# Designing a minibinder against a DUF192 protein

The target is a DUF192 domain-containing protein from Alphaproteobacteria.

Target sequence: MISRLLRLAAFGFTLGVSFFTASLATNAGDDQTQLRTESLVVRSGDREHRFEVEVAENDRERARGLMFRQEMAAGHGMLFIFEGEGDRYFWMKNTPLPLDIIYISAAGRIVSIAADTTPFSEAAIPSGKPARYVLELNAGTSARLEINTGDVVSSPSMAAE

Starting binder sequence: MDEFEEKWRLFQMLIKKLKEMGLDEEVEEIEFLLGNYFDKDELEEAIEIAEEIIEEHEEEEEE

The predicted pose of the binder on its target:
């Protein structure tokens, strides 16, 4: 709710008064070009798979995501953190990296996986079930490591419970 | 049938109309602010913004 109102106000201000000025302000991206990272574990039965993930935890970071990113190391990913559970829709607009998009409940369990997404696709990719976290990995990772719905995902940021 | 799918279709139609009007820069800005993810409420905001831009431009053409 509150993030909705802030985005609407900022967008309307940008369009109504000084759209190019807002763009210049965001061009100061050198100050926040790196997201913090942390270790994340996916547990599939007795197997554990460890990733190093960038953490997107505010509106701006989540909106940027992996857009325009040309490469990502095989053991890396991005963890999107939302303030609550909800239906989520992701798309591959401006996204050249092929990805697996993994939707995760507030309890830390995988509820759905959109594997092998198409770069630049403008199709909406639904979570299908409420998700509080989204994990994006290089395409093919979930199949190769046999990561499936019901598997447990944990990280320091998710352990806030 | 799905409310999201109806709004998604509307959004795509509005984006197409903006492009036909030569407003490609405005399309890029709407899609950039929408980002790489959204929920139904964020889609509704993007639709409203697209509609406002179209309406504003059509008023200018009449003058």
């Amino acid at each position: 709710m509150i993030s909705r109102l802030l985005r609407l106000a900022a967008f309307g201000f940008t369009l109504g008064v000084s759209f190019f000025t807002a763009s210049l302000a965001t061009n100061a991206g050198d100050d926040q070009t790196q997201l913090r990272t942390e270790s994340l574990v996916v547990r599939s039965g007795d197997r554990e798979h460890r990733f190093e993930v960038e953490v997107a935890e505010n509106d701006r970071e989540r909106a940027r995501g992996l857009m325009f990113r040309q490469e990502m190391a095989a053991g890396h990913g991005m963890l999107f953190i939302f303030e609550g559970e909800g239906d989520r829709y992701f798309w591959m607009k401006n996204t050249p990296l092929p990805l697996d998009i993994i939707y995760i409940s507030a309890a830390g369990r995988i509820v759905s996986i959109a594997a092998d997404t198409t770069p630049f696709s403008e199709a909406a990719i639904p979570s299908g079930k409420p998700a509080r976290y989204v994990l994006e990995l290089n395409a093919g990772t979930s199949a190769r490591l046999e990561i499936n719905t019901g598997d447990v995902v944990s990280s320091p940021s998710m352990a806030a419970e | 049938m799905d409310e999201f799918e109806e709004k998604w279709r509307l959004f795509q139609m509005l984006i197409k109309k903006l492009k036909e009007m030569g407003l490609d820069e405005e399309v890029e800005e709407i899609e950039f602010l929408l980002g790489n993810y959204f929920d139904k409420d964020e889609l509704e905001e993007a639709i409203e913004i697209a509609e406002e831009i179209i309406e504003e431009h059509e008023e200018e053409e009449e003058e």

All structures and binding outcomes here are computational predictions, not measurements.

## The binder's loop and the helix before it

What are Asn36His and Ile49Leu likely to do to binding? In the starting design, the first parent, Asn36 hydrogen-bonds to the target's backbone at Arg62, Ala63 and Trp91 and touches Met67 and Phe90. Ile49, in the binder's third helix, meets target Phe11.

They are predicted to enhance it greatly, and this candidate becomes the parent. His36 adds contacts with target Gly65 and Phe80 and a hydrogen bond to Glu136, while Leu49 has no steady partner. The histidine ring may fill its site better, though the pose also shifts and neither change is tested alone.

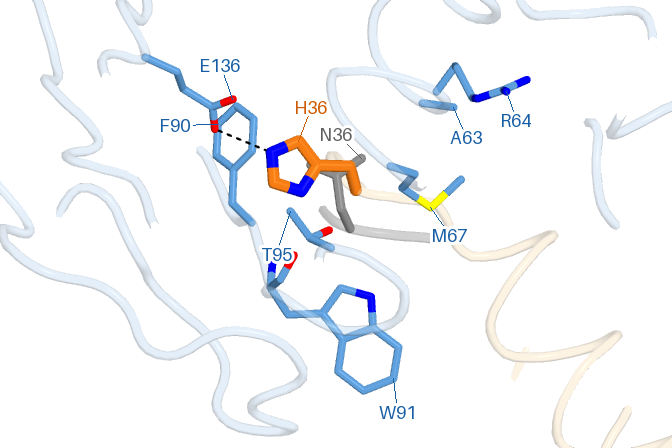
Asn36His near target Met67, Trp91 and Glu136, with the old side chain gray, the new one orange and target residues blue. The close-ups each come from a single predicted structure, whose polar contacts are dashed; a bond that most other predictions lack is treated as absent in the text.

Is a candidate with Tyr37Trp and Glu60Ile expected to be worse at binding than the parent? The binder's loop residue Tyr37 rests against target Arg62, Phe82, Arg88 and Phe90 and hydrogen-bonds to Arg88. Its third-helix Glu60 makes no lasting contact.

Yes, it is predicted to be far worse. Trp37 keeps those neighbours but loses the Arg88 bond, and Ile60 stays unengaged. The tyrosine hydroxyl may matter more than a larger ring.

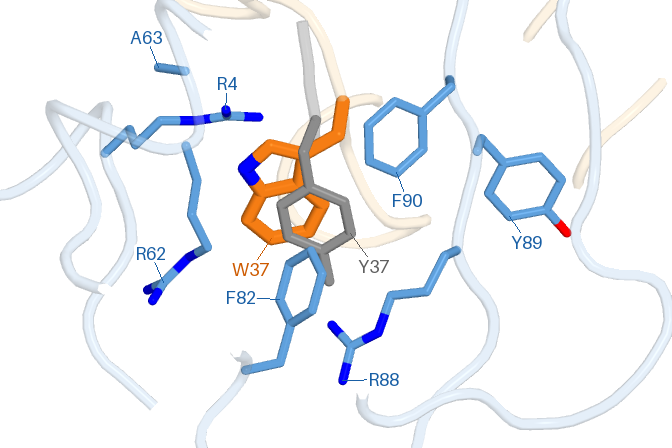
Tyr37Trp beside target Arg62, Phe82, Arg88 and Phe90.

Is a candidate with Phe32Leu and Glu42Lys predicted to bind less well than the parent? The binder's second-helix Phe32 touches target Met67 and Phe68, and its third-helix Glu42 forms a salt bridge with target Arg4.

Yes, less well in the model. In a shifted pose, Leu32 reaches only Phe68 and Lys42 finds no partner. Either the smaller hydrophobic surface or the reversed charge could be responsible.

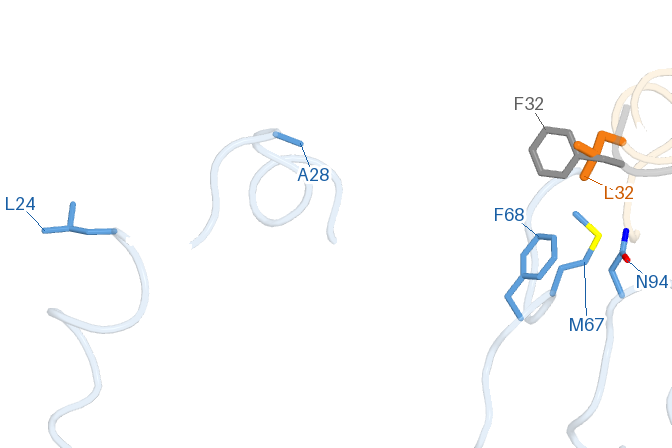
Phe32Leu near target Met67 and Phe68.

Do Glu31Tyr and Leu33Phe enhance computed affinity over the parent? In the binder's second helix, Glu31 touches target Trp91 and pairs with Lys93, but lies near the like-charged Glu122. Binder Leu33 contacts target Leu5 and Leu8.

No, predicted affinity falls sharply. Tyr31 hydrogen-bonds to Glu122 and Phe33 additionally reaches target Arg4, but the salt bridge disappears, along with packing elsewhere. The bulkier rings may unsettle the fit.

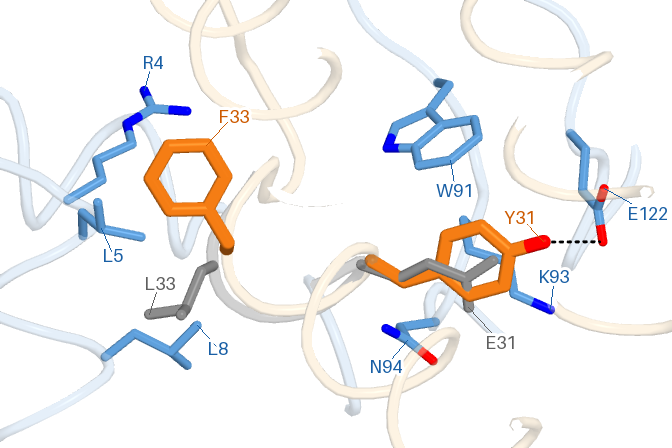
Glu31Tyr and Leu33Phe with target Leu5, Leu8, Lys93 and Glu122.

## Around target Trp91 and the target's N-terminal helix

After Trp8Val and Leu49Glu, how well is the binder expected to bind? Its first-helix Trp8 lies against target Trp91, Ala123 and Ala124, while its Leu49 has no steady target contact.

Far less well, the model predicts, and no reliable pose emerges. Valine may be too small to replace the indole, or glutamate may disturb the binder's own packing.

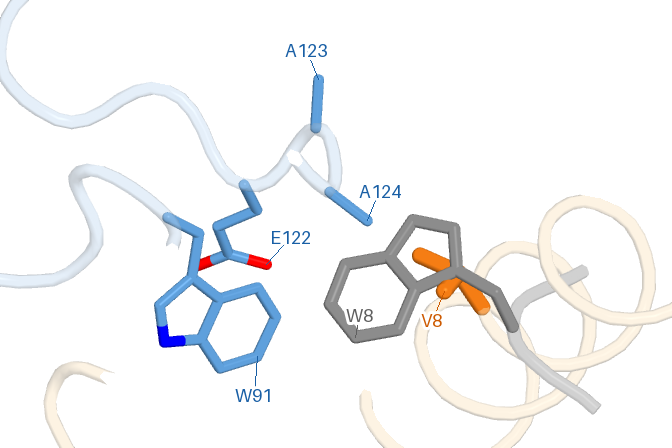
Trp8Val with target Trp91, Ala123 and Ala124.

What are Leu33Ile and Tyr37Gly likely to do to binding? Binder Leu33 touches target Leu5 and Leu8, and binder Tyr37 sits among target Arg62, Phe82, Arg88 and Phe90.

They are expected to diminish it. The pose shifts, Ile33 loses its partners, and Gly37 only grazes the target. Removing the ring probably costs packing and loosens the loop, though Ile33 may contribute.

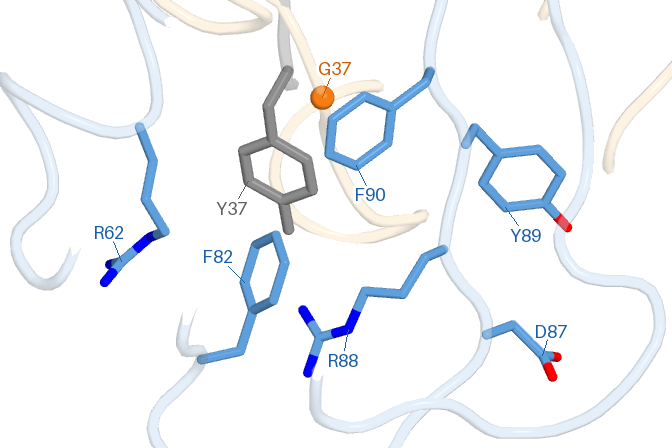
Tyr37Gly near target Arg62, Phe82 and Phe90.

Is a candidate with Glu26Asp and Glu31Lys expected to be worse at binding than the parent? In the binder's second helix, Glu26 has no regular partner, while Glu31 touches target Trp91 and Lys93, close to Glu122.

No, it is predicted to be better, and it becomes the parent. Asp26 forms a salt bridge with target Arg4, and Lys31 forms one with Glu122. As the pose shifts, binder Glu28 takes over the pairing with Lys93. Better charge matching is the likely reason, with either change possibly contributing.

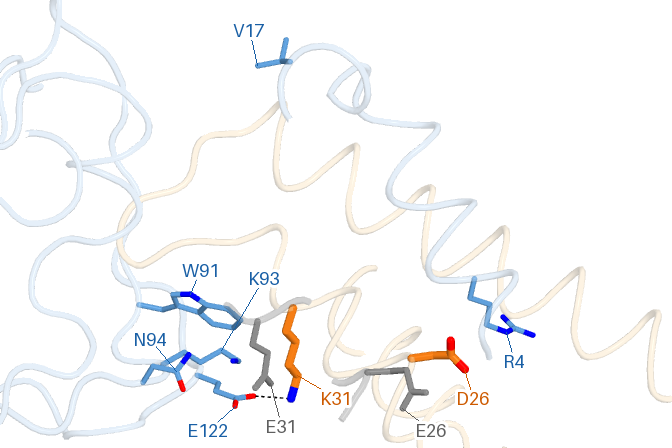
Glu31Lys and Glu26Asp with target Arg4, Lys93 and Glu122.

Is a candidate with Glu29Gln and Ile53Val predicted to bind less well than the parent? The binder's second-helix Glu29 touches target Leu8, and its third-helix Ile53 touches target Arg4.

No, about as well in the model, so the parent stays. Gln29 merely brushes target Leu5, while Val53 still meets Arg4. These positions seem to tolerate conservative changes.

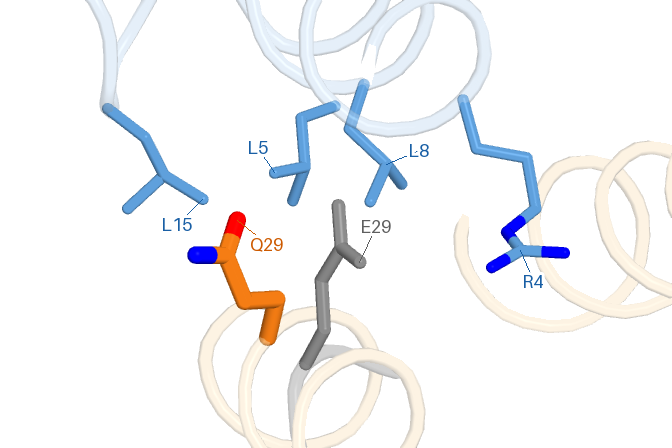
Glu29Gln near target Leu5 and Leu8.

## The loop against target Phe90

Do Trp8Tyr and His36Gln enhance predicted affinity over the parent? Binder Trp8 covers target Trp91, Ala123 and Ala124, and binder His36 nestles among target Gly65, Met67, Phe80, Phe90 and Glu136.

No, computed affinity is greatly diminished. Gln36 keeps a hydrogen bond to Glu136 but no longer packs against it, Gly65 or Phe80. Tyr8 loses Ala123 and bonds to the backbone of target Glu122. Hydrogen bonds apparently cannot make up for the lost packing.

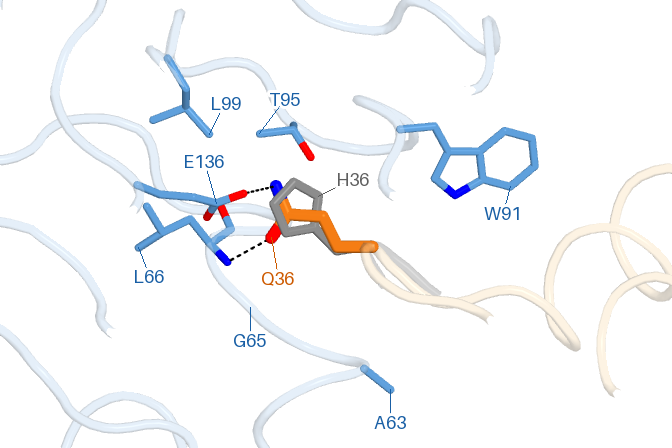
His36Gln with target Gly65, Leu66, Trp91 and Glu136.

After Phe4Met and Tyr37Val, how well is the binder expected to bind? Its first-helix Phe4 touches target Tyr89 and Ala124, and its Tyr37 lies against target Phe90 and bonds to Arg88.

Much less well than before, according to the model. Met4 retains only Tyr89, while Val37 gains target Phe80 but loses Arg88. Losing either aromatic ring could account for the drop.

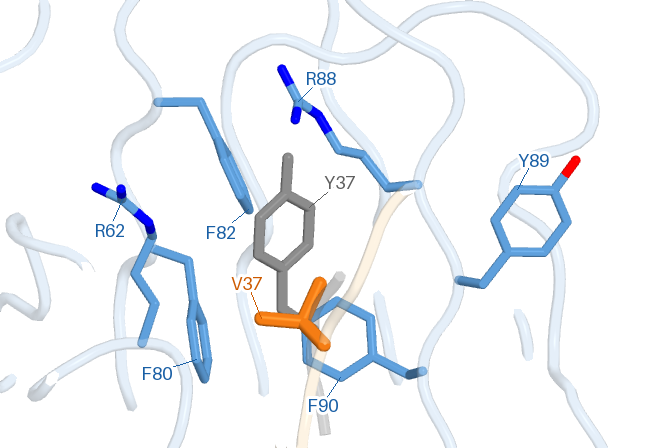
Tyr37Val among target Phe80, Phe82, Arg88 and Phe90.

What are Glu25Met and His36Tyr likely to do to binding? The binder's second-helix Glu25 touches target Met1, and its His36 bonds to target Glu136 and the Trp91 backbone.

They are predicted to weaken it severely, and the binder cannot be placed with confidence. Tyrosine may be too large for the histidine's site, but there are no contacts to confirm this.

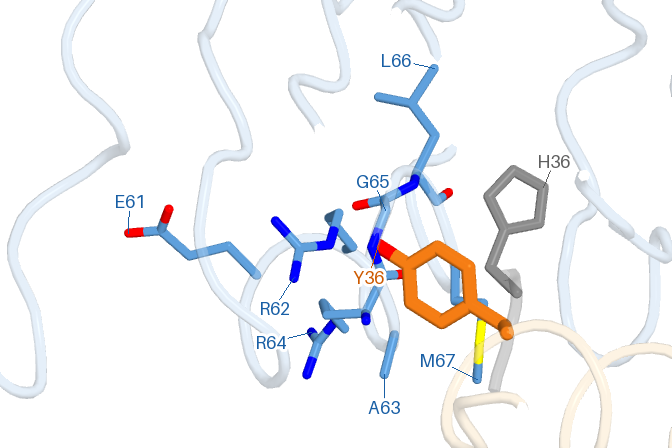
His36Tyr laid onto the parent's pose, near target Ala63, Gly65 and Met67.

Is a candidate with Tyr37Val and Glu60Asp expected to be worse at binding than the parent? Binder Tyr37 both packs against and bonds to target Arg88, whereas binder Glu60 only skims target Arg4.

Yes, it is modelled as worse. The pose shifts, Val37 again trades Arg88 for target Phe80, and Asp60 holds no contact. Every replacement tried for Tyr37 lacks the Arg88 bond, which suggests that it matters.

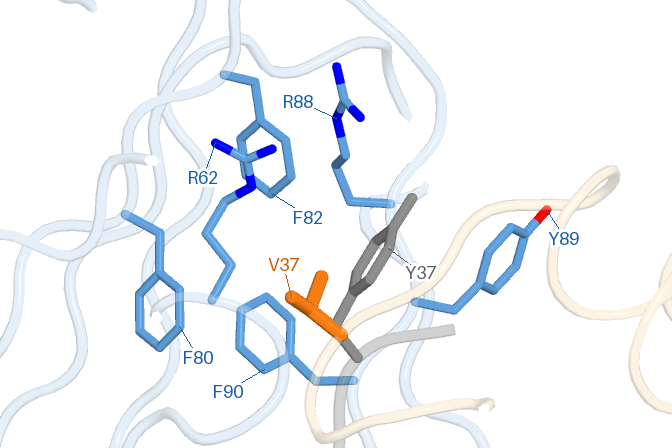
Tyr37Val with target Arg62, Phe80 and Arg88.

Is a candidate with Glu29Asn and Phe38Val predicted to bind less well than the parent? Binder Glu29 touches target Leu8. Phe38, in the binder's loop, lies against target Tyr89 and Trp91 and pairs with the Tyr89 backbone.

Yes, its computed binding is weaker. Val38 keeps those contacts and adds target Phe90, but Asn29 disengages. The shifted pose also breaks binder Leu34's backbone bond to Trp91, so the cost may be indirect.

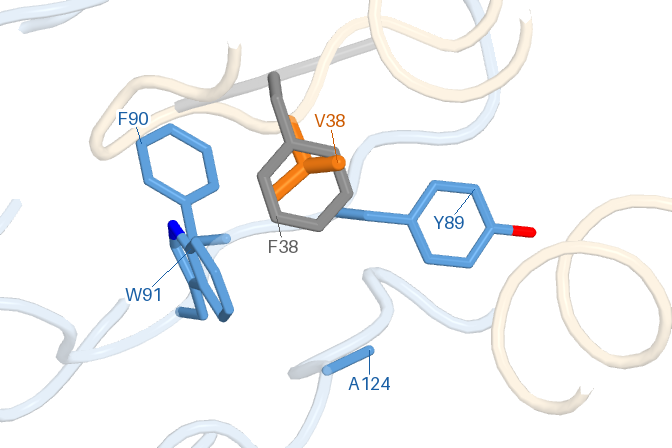
Phe38Val beside target Tyr89, Phe90 and Trp91.

## The loop's edges and flanking helices

Do Leu34Pro and Glu52Trp enhance computed affinity over the parent? The binder's loop residue Leu34 touches target Trp91 and bonds to it through the backbone. Its third-helix Glu52 forms a salt bridge with target Arg7.

No, predicted affinity drops steeply, with no dependable pose. Proline may distort the loop's backbone, and tryptophan cannot maintain a salt bridge.

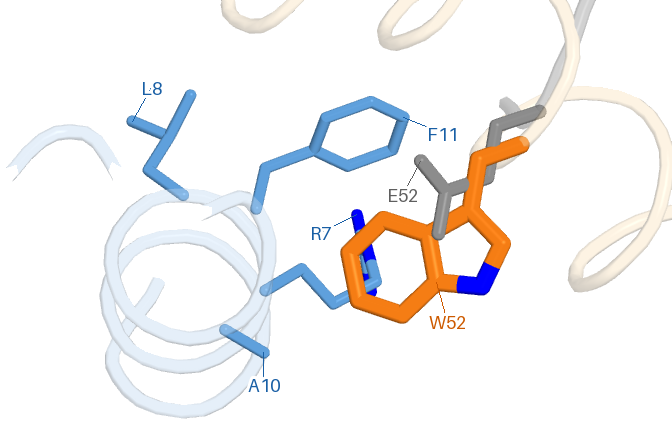
Glu52Trp near target Arg7 and Phe11.

After Glu25Ile and Lys31Val, how well is the binder expected to bind? Its Glu25 touches target Met1, and its Lys31 lies along target Trp91 and Lys93 and pairs with Glu122.

Far less well by prediction, and the pose is uncertain. Valine lacks lysine's reach and charge, and two beta-branched residues might also destabilize the helix.

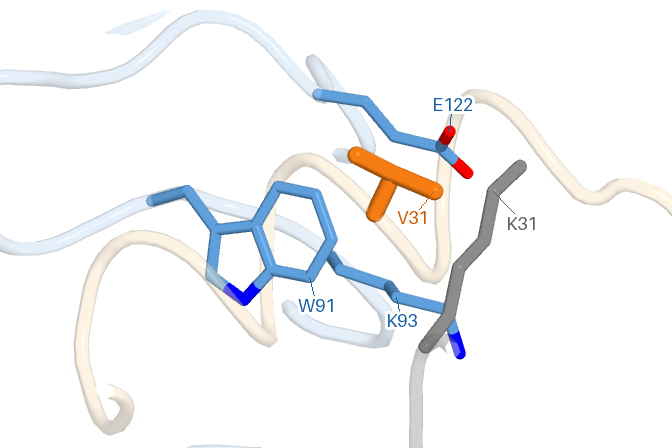
Lys31Val laid onto the parent's pose, with target Trp91, Lys93 and Glu122.

What are Lys40Met and His57Tyr likely to do to binding? In the binder's third helix, Lys40 rests on target Tyr89 and His57 just reaches target Arg4.

They are predicted to enhance it, and both are kept. Met40 only brushes Tyr89 and Tyr57 has no steady partner, so their own contacts do not explain the gain. New packing of the second helix against target Arg7 and Leu8 may contribute.

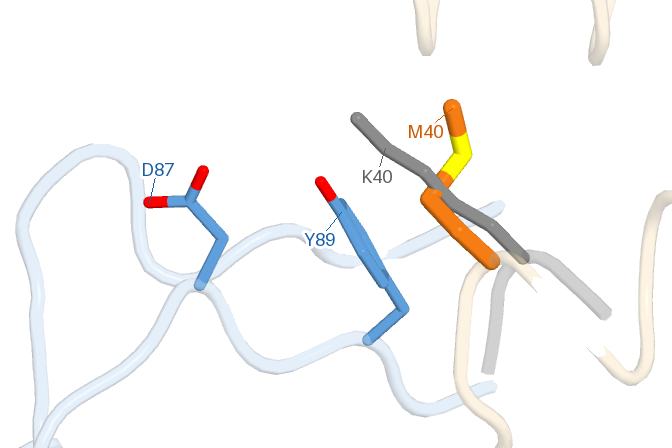
Lys40Met near target Asp87 and Tyr89.

## The whole interface

The best design carries Glu26Asp, Glu31Lys, Asn36His, Lys40Met, Ile49Leu and His57Tyr. It has a confidently modelled interface and is predicted to bind far better than the start.

Final sequence: MDEFEEKWRLFQMLIKKLKEMGLDEDVEEIKFLLGHYFDMDELEEAIELAEEIIEEYEEEEEE

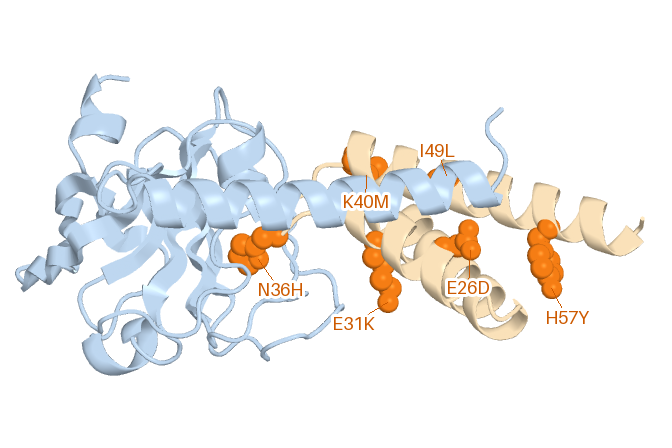
The final complex, with the target pale blue, the binder pale orange and side chains that differ from the start as orange spheres.

The predictions favor a binder loop at positions 34 to 38 that hydrogen-bonds along the target strand from Tyr89 to Trp91. Within it, they prefer histidine at 36 for snug packing and a bond to target Glu136, tyrosine at 37 to engage target Arg88, and phenylalanine at 38. Large aromatics at binder positions 4 and 8 cover target Tyr89, Trp91 and Ala124.

Around this core, they favor matched charges: lysine at binder position 31 for target Glu122, and acidic residues at binder positions 26, 28 and 29 for target Arg4, Arg7 and Lys93. Binder Phe32 supplies a hydrophobic face for target Phe11 and Leu15.

Because the changes come in pairs, each preference is an inference. On that basis, the predictions argue against shrinking the interface aromatics, replacing His36 or Tyr37, removing the charge at position 31, or putting proline at position 34.